Target, the protein component of ribonuclease P: MRAYDSLRGRREFALVLRRGRKADAGGLTVFAFQAPRAPRRCKVGFILTKKVGNAVERNRFRRRCKCIFDQADTGERGHWYVVHATPPAIGLRFAPLRAALLSAVERSSKRALKTVLPSGST

Starting antibody Fv: VH: EVKLEESGGGLVQPGGSMKLSCAASGFTFSDYYMNWVRQSPEKGLEWVAEILNKKYGSAIYYAESVKERFTILRDDSKSSVYLQMNSLRAEDTGIYYCSRTDDDEESDKDLGMGVWGAGTTVTVSS VL: DIQMTQSPTSLSASVGETVTITCRTSENVFFLLTWYQQKQGKSPQVLVYNTDNLEDGVPSRFSGSGSGTQYSLKINSLQPEDFGTYYCQHDYNGENTFGGGTKLEIK

Computed backbone of the complex, before any changes:
Amino acid sequence: MRAYDSLRGRREFALVLRRGRKADAGGLTVFAFQAPRAPRRCKVGFILTKKVGNAVERNRFRRRCKCIFDQADTGERGHWYVVHATPPAIGLRFAPLRAALLSAVERSSKRALKTVLPSGST
Amino acid sequence: EVKLEESGGGLVQPGGSMKLSCAASGFTFSDYYMNWVRQSPEKGLEWVAEILNKKYGSAIYYAESVKERFTILRDDSKSSVYLQMNSLRAEDTGIYYCSRTDDDEESDKDLGMGVWGAGTTVTVSS
Amino acid sequence: DIQMTQSPTSLSASVGETVTITCRTSENVFFLLTWYQQKQGKSPQVLVYNTDNLEDGVPSRFSGSGSGTQYSLKINSLQPEDFGTYYCQHDYNGENTFGGGTKLEIK
């Protein structure tokens, strides 16, 4: 059983990008949005353009990140994530990729949790 | 038959206050994000504020130019959104529109501000 | 703050011509860019949302494109009803910003 679900459709991506909090590491950016519904498995989506790599490179990156998210403590329950990568992130080997992804997930999640009141953007 | 109707505009002196209202009909108001957008000849369209629905904590966002002077509020029981404007300045002069962010979860459709009212004019002048 | 520059500020064109209006942003707004048309004395109306999605009822001669920091609205074979003012807008990362507008006038 997977520890995460996939984001679905442009609407869910847009909500995370509009209202999420972001953190960078190793050429990737993670956006985290605390969804207001009951706690469920986290959701994850990926933004990988042809500019960052060919189809093989992009699919390998996606599979590796999904593997990392399938670990039980990677994503916070009730959070939606978008992972955006640039060329440096696509070229990372697995161990540096895992370290960067876990760092960005943790930091973006902490920033999302600090927003407990309805608030404007900064 | 989706409609937004603004009211409460008029003439006000610099430093004064004014409250705008927007009455909504023809849709389930509590499901939608609501905005205020203003327009002047000098600046064109300028987004002012957004308030999300209750599902997302009624989160509020303001343009930097109006932070700490304007307050957006919603009342789902009256299908209404409001803009309280304090410490008004000449540059706040314009037509103020109420708009709905079209974010329909069931249709998986995400349209920017798809529904607009006709606007109410605010003039800040001595 | 994400700055948004819309160009040109004004544009004169004849019926039947093709025109392109551009929006540039100071940082990536991804696909979160919307185009509006406003006719004299009317409120704005959505033409294209999320970069390239045509609003229902908008003629197919309108199209949007772009990514990252650069986005465009293209109007093929201009018609008399296309003259007016066009605005781009992004709503990325808690901000909400309109471009300065492009006034499209008949030549």
């Amino acid at each position: 059983m997977r520890a995460y679900d996939s984001l679905r459709g442009r609407r869910e991506f847009a909500l995370v990008l509009r209202r999420g909090r972001k953190a960078d590491a190793g050429g990737l950016t993670v956006f985290a949005f605390q969804a207001p519904r009951a706690p469920r498995r986290c959701k994850v989506g990926f933004i990988l353009t042809k500019k960052v790599g060919n189809a093989v490179e992009r699919n390998r990156f996606r599979r590796r990140c999904k593997c990392i998210f399938d670990q039980a403590d990677t994503g916070e329950r009730g959070h939606w994530y978008v992972v955006h990568a640039t060329p440096p992130a696509i070229g990372l080997r697995f161990a540096p990729l895992r370290a960067a992804l876990l760092s960005a997930v943790e930091r973006s999640s902490k920033r999302a949790l600090k927003t407990v009141l309805p608030s404007g953007s900064t | 038959e989706v409609k937004l109707e603004e009211s409460g505009g008029g003439l006000v002196q610099p430093g004064g206050s004014m409250k705008l209202s927007c009455a909504a009909s023809g849709f389930t108001f509590s499901d939608y994000y609501m905005n205020w957008v203003r327009q002047s000849p000098e600046k064109g369209l300028e987004w002012v504020a957004e308030i999300l629905n209750k599902k997302y904590g009624s989160a509020i966002y303001y343009a930097e130019s109006v932070k700490e002077r304007f307050t957006i509020l919603r009342d789902d029981s009256k299908s209404s959104v409001y803009l309280q404007m304090n410490s008004l300045r000449a540059e706040d002069t314009g037509i103020y529109y109420c708009s709905r962010t079209d974010d329909d979860e069931e249709s998986d459709k995400d349209l920017g501000m798809g529904v607009w009212g006709a606007g109410t004019t605010v003039t800040v002048s001595s | 703050d994400i700055q948004m520059t819309q160009s040109p500020t004004s544009l004169s064109a004849s019926v039947g011509e093709t025109v392109t209006i551009t929006c540039r942003t100071s940082e990536n707004v991804f696909f979160l860019l919307t185009w509006y048309q406003q006719k004299q004395g009317k409120s704005p109306q959505v033409l294209v949302y999320n970069t390239d999605n045509l609003e229902d009822g908008v003629p197919s001669r309108f199209s949007g494109s772009g990514s990252g920091t650069q986005y465009s609205l293209k109007i093929n074979s201009l018609q008399p009803e296309d003259f007016g003012t066009y605005y781009c807008q992004h709503d990325y990362n808690g901000e909400n910003t309109f471009g300065g507008g492009t006034k499209l006038e008949i030549k």

The site centred on an arginine-rich helix bearing Arg10, Arg11, Arg18 and Arg19 alongside the nonpolar Ala14, Leu15 and Leu17. Nearby strands contributed Arg21, Lys22, Phe31 and Phe33. Target residues carry no prefix, while H: and L: mark the antibody's heavy and light chains, each numbered sequentially. All structures and binding outcomes were computed predictions, not measurements.

## Variant 1

The substitutions were H:Gly57 to Leu, H:Asp104 to Asn, L:Glu27 to Asp and L:Asp91 to Tyr. The heavy-chain pair only grazed the target, while L:Glu27 and L:Asp91 formed salt bridges with Lys22 and Arg18, respectively.

I'd call this set a predicted loss against the starting design, which remained the current lead. No reliable pose emerged. Removing the carboxylate beside Arg18 was one plausible cost.

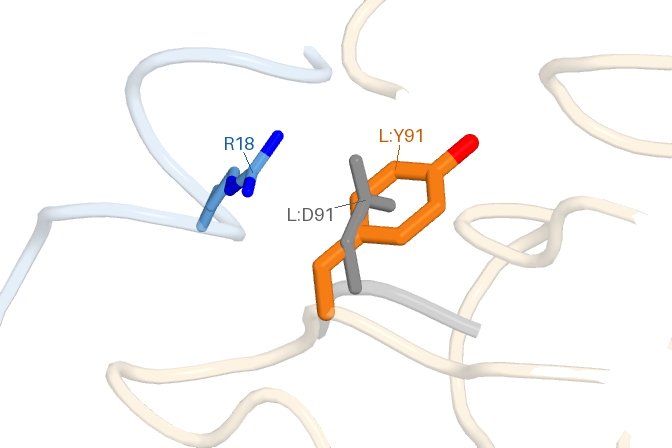
L:Asp91 to Tyr beside Arg18, with the old side chain gray, the new one orange and the target blue. Here and below, any dashes link polar atoms that lie close in one sampled model; the text counts only contacts that most of the models share.

## Variant 2

H:Leu52, which lay against Arg19, became Trp. H:Asp110, which touched Arg11 and paired with Arg18, became Pro. L:Asn96, without a steady contact, became Thr.

The variant behaved as an improved binder in the model and became the current lead. H:Trp52 spanned Leu15, Arg19 and Phe33, and L:Thr96 hydrogen-bonded to Arg19. H:Pro110 made no steady contact, but H:Glu50 gained a salt bridge to Arg18. The broad indole probably covered this partly nonpolar patch better than leucine had.

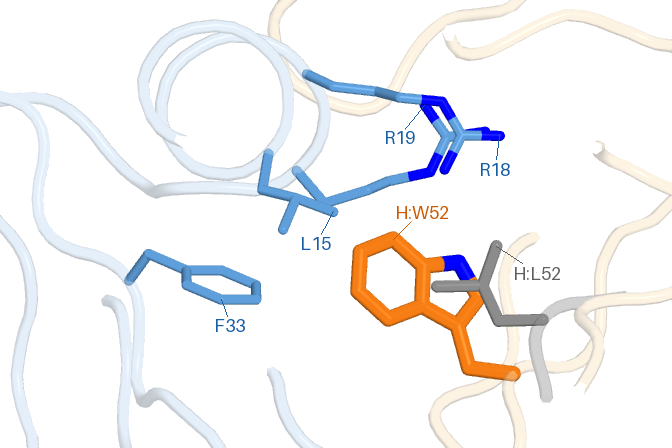
H:Leu52 to Trp, with Leu15, Arg18, Arg19 and Phe33.

## Variant 3

H:Ala59 to Tyr, H:Asp104 to Trp and L:Glu95 to Asn replaced residues that brushed Leu117, Arg11 and Arg19, respectively.

Of the two designs, the current lead was the better predicted binder by far. The variant could not be placed reliably. Added bulk or the loss of acids near arginines might have been responsible.

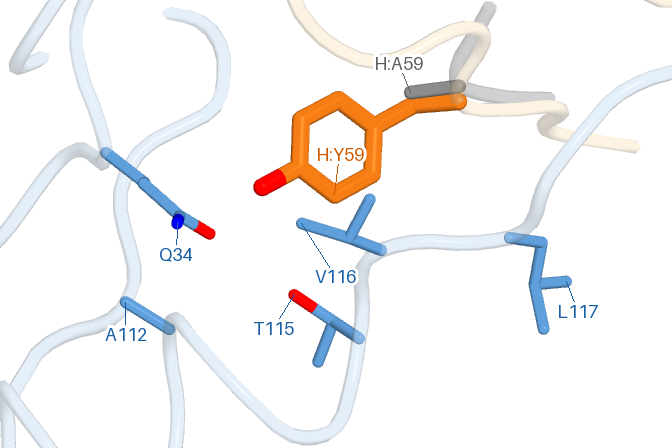
H:Ala59 to Tyr, overlaid on the earlier pose near Thr115, Val116 and Leu117.

## Variant 4

This variant combined H:Tyr33 to Phe, H:Thr101 to Ile, H:Gly112 to Tyr and L:Glu95 to Gln. H:Tyr33 rested on Leu15, H:Thr101 grazed Arg18, L:Glu95 grazed Arg19, and H:Gly112 had no steady partner.

With these in place, the model plausibly bound better, and all were carried forward. The new side chains changed little directly. Elsewhere, H:Trp47 met Arg19 and H:Pro110 settled against Arg10 and Ala14, while light-chain polar contacts to Arg10 and Lys22 disappeared. The contacts did not clearly explain the gain.

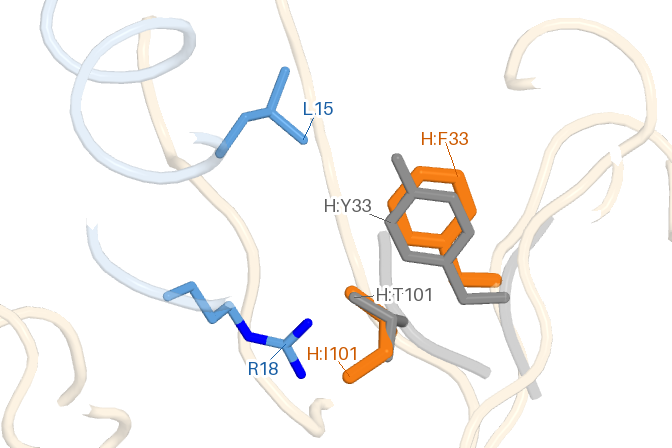
H:Tyr33 to Phe and H:Thr101 to Ile, with Leu15 and Arg18.

## Variant 5

The substitutions were H:Lys55 to Asp, L:Phe30 to His, L:Tyr92 to Glu and L:Gly94 to Gln. H:Lys55 skimmed Pro36 and Arg37. L:Phe30 nestled among Leu17, Phe31, Ile47 and His84, L:Tyr92 lay on Lys22 and Phe31, and L:Gly94 hydrogen-bonded through its backbone to Arg18, Arg19 and Gly20.

The prediction suggested much poorer binding, and the current lead stayed. L:Glu92 paired with Lys22 and L:Gln94 reached Arg21 and Thr115, but L:His30 lost Leu17 and Ile47, and the Gly20 bond vanished. New polar contacts apparently could not repay these losses.

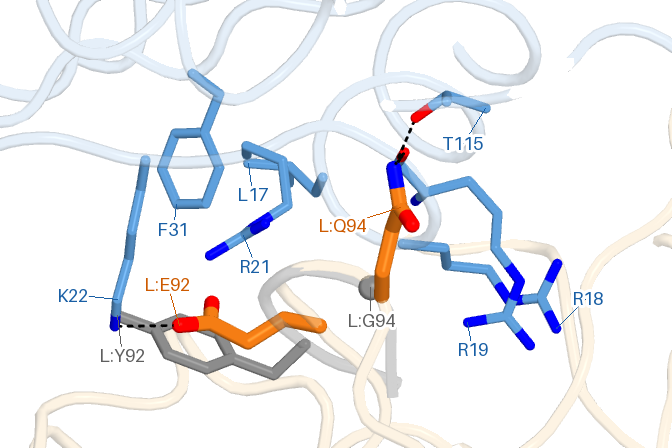
L:Gly94 to Gln and L:Tyr92 to Glu, with Arg19, Arg21, Lys22, Phe31 and Thr115.

## Variant 6

H:Tyr56, hydrogen-bonded to Arg11 and touching Leu15 and Pro36, became Phe. H:Leu111, against Leu15 and Arg18, became Val. L:Asn93, hydrogen-bonded to Arg21 and the Lys22 backbone, became Thr.

I'd call this a large predicted loss against the current lead. H:Phe56 kept its nonpolar contacts but lacked the hydroxyl for Arg11, and H:Val111 only grazed the helix. L:Thr93 instead made backbone bonds with Leu17 and Arg18. The lost side-chain hydrogen bonds were a likely cost.

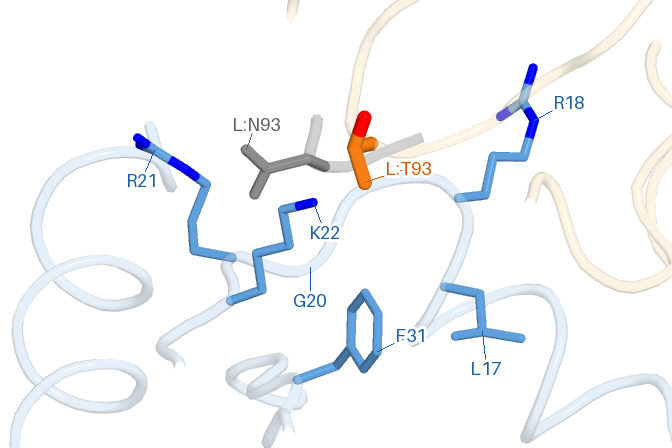
L:Asn93 to Thr, with Leu17, Arg18, Arg21 and Lys22.

## Variant 7

Here H:Pro110 went to Thr, H:Leu111 to Asn and L:Asn50 to Ile. The proline lay on Arg10 and Ala14, the leucine on Leu15 and Arg18, and the asparagine brushed Arg10.

The variant behaved as a badly compromised binder in the model, with no dependable pose, and was dropped. Polar side chains probably suited this nonpolar stretch of helix poorly.

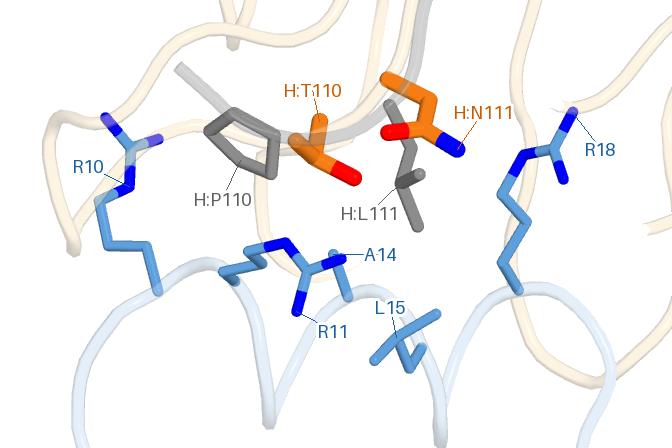
H:Leu111 to Asn and H:Pro110 to Thr, overlaid on the earlier pose by Arg10, Ala14, Leu15 and Arg18.

## Variant 8

H:Trp52 to Leu, H:Pro110 to Asp and L:Thr96 to Asn reversed variant 2. The tryptophan covered Leu15, Arg19 and Phe33, the proline met Arg10 and Ala14, and the threonine hydrogen-bonded to Arg19.

Of the two designs, the current lead was predicted to bind better. All three restored residues made only glancing contact, and H:Asp110 did not recover its salt bridge. This supported the trio's value without separating its members.

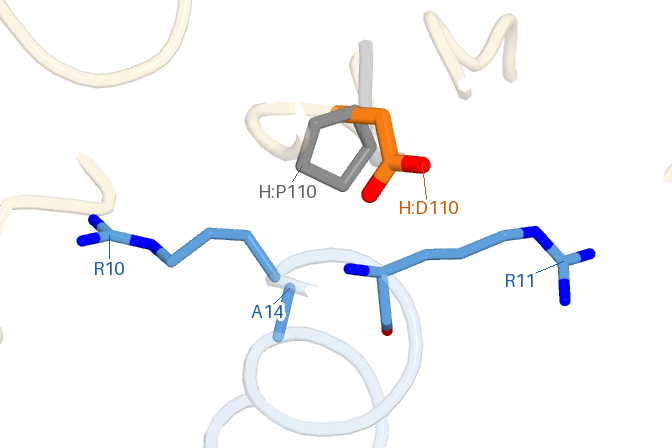
H:Pro110 to Asp, with Arg10, Arg11 and Ala14.

## Variant 9

The substitutions were H:Ile101 to Thr, H:Asp108 to Gly and L:Gly94 to Glu. H:Ile101 grazed Arg18, H:Asp108 hydrogen-bonded to the backbone of Arg10 and Arg11, and L:Gly94 bonded to Arg18, Arg19 and Gly20.

With these in place, modelled binding was about the same, so the current lead was kept. Neither new heavy-chain residue held a steady contact. L:Glu94 kept the Arg18 backbone bond and paired with Arg21, and light-chain contacts to Arg10 and Lys22 returned. Gains and losses may have cancelled.

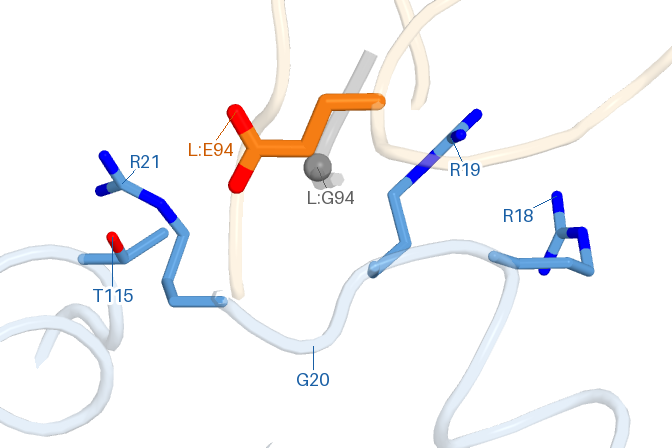
L:Gly94 to Glu, with Arg18, Arg19, Gly20 and Arg21.

## Variant 10

H:Asp102, without a steady partner, became Asn. H:Leu111, against Leu15 and Arg18, became Val. L:Asp91, salt-bridged to Arg18, became Glu.

The prediction suggested better binding, and this became the current lead. The longer L:Glu91 bridged both Arg18 and Arg19, a plausible source of the gain. H:Asn102 still had no steady partner. H:Val111 kept the leucine's contacts this time, so valine alone probably did not explain variant 6.

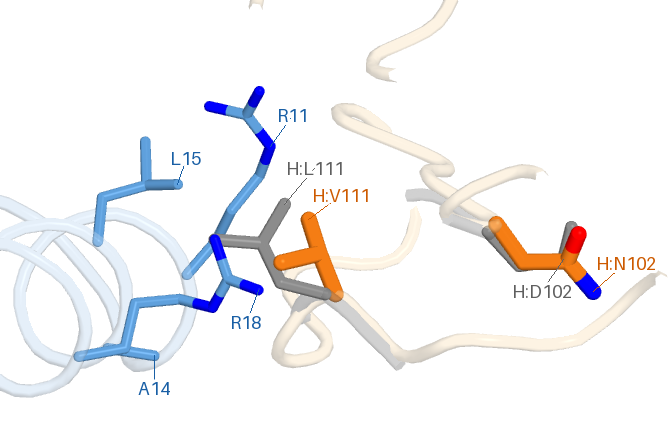
H:Leu111 to Val and H:Asp102 to Asn, with Arg11, Ala14, Leu15 and Arg18.

## Variant 11

This variant carried H:Lys109 to Glu, L:Asn28 to Ser and L:Leu32 to Asp. H:Lys109 skimmed Arg10 and Arg11, L:Asn28 skimmed His84, and L:Leu32 sat against Ala14, Leu17 and Arg18.

I'd call it a heavy predicted loss, leaving the current lead in place. No trustworthy pose was found. Although acids might suit a basic target, burying one against Ala14 and Leu17 was probably costly.

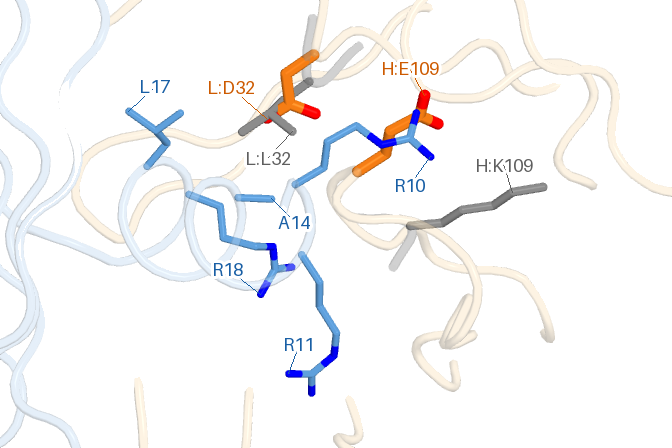
L:Leu32 to Asp and H:Lys109 to Glu, overlaid on the earlier pose by Arg10, Arg11, Ala14, Leu17 and Arg18.

## Variant 12

H:Glu50 to Asp shortened a partner of Arg18 and Arg19. L:Phe30 to Val and L:Leu32 to Asn altered residues flanking Leu17, and L:Asn93 to Glu replaced a partner of Arg21 and Lys22.

The variant was modelled as a severely compromised binder and was set aside. Its pose was uncertain. Shorter acidic reach and thinner nonpolar cover were both possible causes.

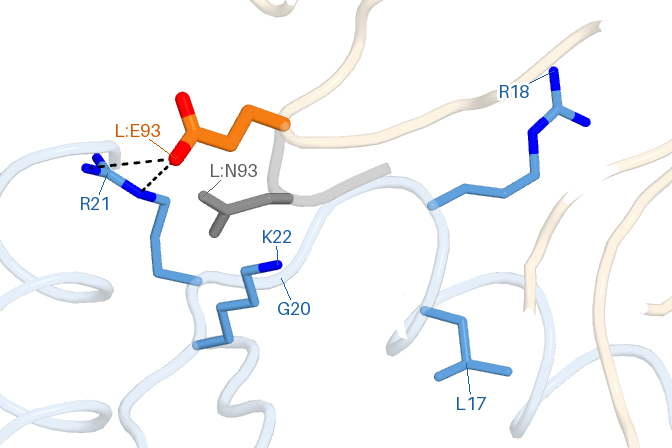
L:Asn93 to Glu, with Gly20, Arg21 and Lys22.

## Variant 13

H:Val111, against Leu15 and Arg18, became Ser. L:Glu27, grazing Lys22, became Arg. L:Tyr92, on Lys22 and Phe31, became Trp.

Of the two designs, the current lead was by far the stronger predicted binder. The variant had no reliable placement. Serine may have left Leu15 poorly covered, arginine may have repelled Lys22, or tryptophan may have crowded its site.

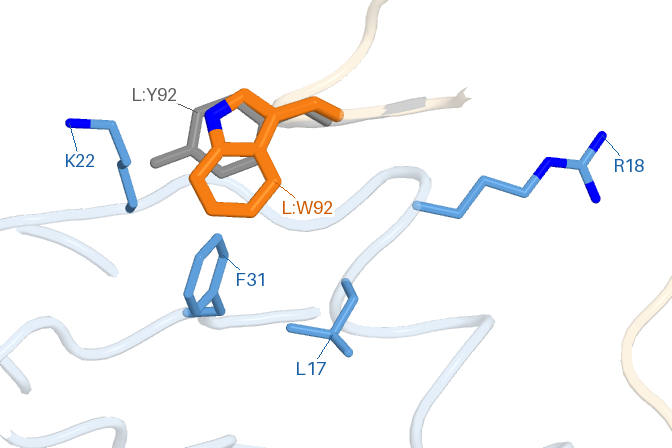
L:Tyr92 to Trp, with Leu17, Arg18, Lys22 and Phe31.

## Variant 14

The substitutions were L:Phe30 to Asn, L:Glu91 to Trp and L:Tyr92 to Leu. The two aromatics shared Phe31, with L:Phe30 also meeting Leu17, Ile47 and His84, while L:Glu91 bridged Arg18 and Arg19.

With these in place, expected binding was far worse, and the current lead stood. The model gave no credible pose, perhaps because aromatic packing and a central acid were removed together.

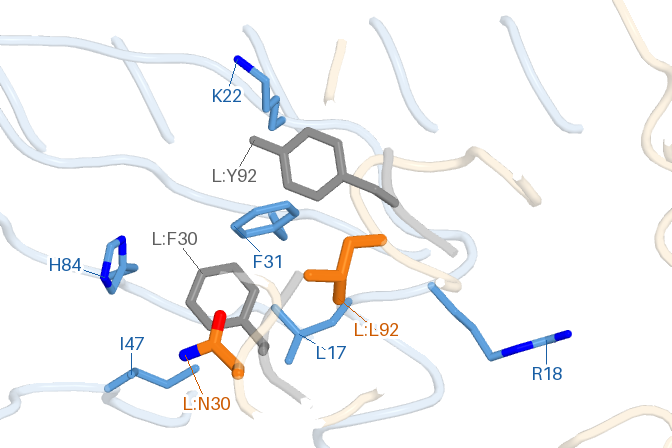
L:Phe30 to Asn and L:Tyr92 to Leu, overlaid on the earlier pose by Leu17, Lys22, Phe31, Ile47 and His84.

## Variant 15

H:Gly57, grazing Pro36, became Trp. H:Asp108, touching Gly9 and hydrogen-bonded to Arg10 and Arg11, became Glu. L:Gly94, bonded to Arg18, Arg19 and Gly20, became Gln.

The prediction suggested much poorer binding than the current lead's. H:Trp57 reached Ala35, Pro36 and Val116, but H:Glu108 lost the aspartate's hydrogen bonds. L:Gln94 touched Arg19 and Arg21 while losing Gly20, and L:Asn93 released Arg21. Variant 9 had tolerated similar losses at H:108 and L:94, so the cause remained unclear.

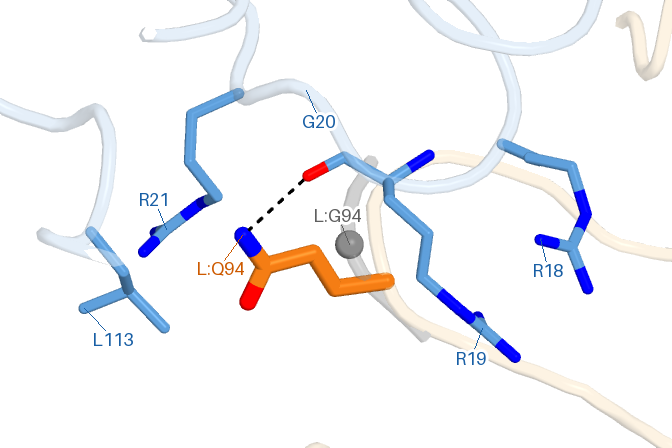
L:Gly94 to Gln, with Arg18, Arg19, Gly20 and Arg21.

## The final design

The best design was variant 10, which included the substitutions of variants 2 and 4. It was predicted to bind far better than the start, with a confidently modelled interface.

Final sequences: VH: EVKLEESGGGLVQPGGSMKLSCAASGFTFSDYFMNWVRQSPEKGLEWVAEIWNKKYGSAIYYAESVKERFTILRDDSKSSVYLQMNSLRAEDTGIYYCSRINDDEESDKPVYMGVWGAGTTVTVSS VL: DIQMTQSPTSLSASVGETVTITCRTSENVFFLLTWYQQKQGKSPQVLVYNTDNLEDGVPSRFSGSGSGTQYSLKINSLQPEDFGTYYCQHEYNGQTTFGGGTKLEIK

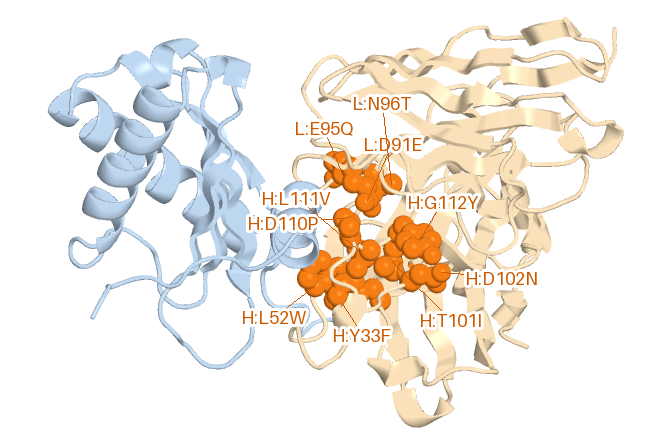
The final complex, with the target pale blue, the binder pale orange and the substituted side chains as orange spheres.

Because substitutions always came in groups, preferences at single positions were inferences. The predictions favored acids within reach of the arginines: glutamates at H:50 and L:91 for Arg18 and Arg19, and H:Asp103 and H:Glu105 for Arg11. They also favored nonpolar cover, with H:Trp52 over Leu15 and Phe33, H:Pro110 and valine or leucine at H:111 along the helix, and L:Phe30, L:Leu32 and L:Tyr92 around Leu17 and Phe31. H:Tyr56, L:Asn93, L:Thr96 and the backbone of L:Gly94 supplied hydrogen bonds.

The predictions disfavored polar replacements at L:30, L:32 and H:111, aromatics in place of the L:91 acid, and glutamine at L:94. Even on this basic surface, they favored adding charge only where nonpolar packing was preserved.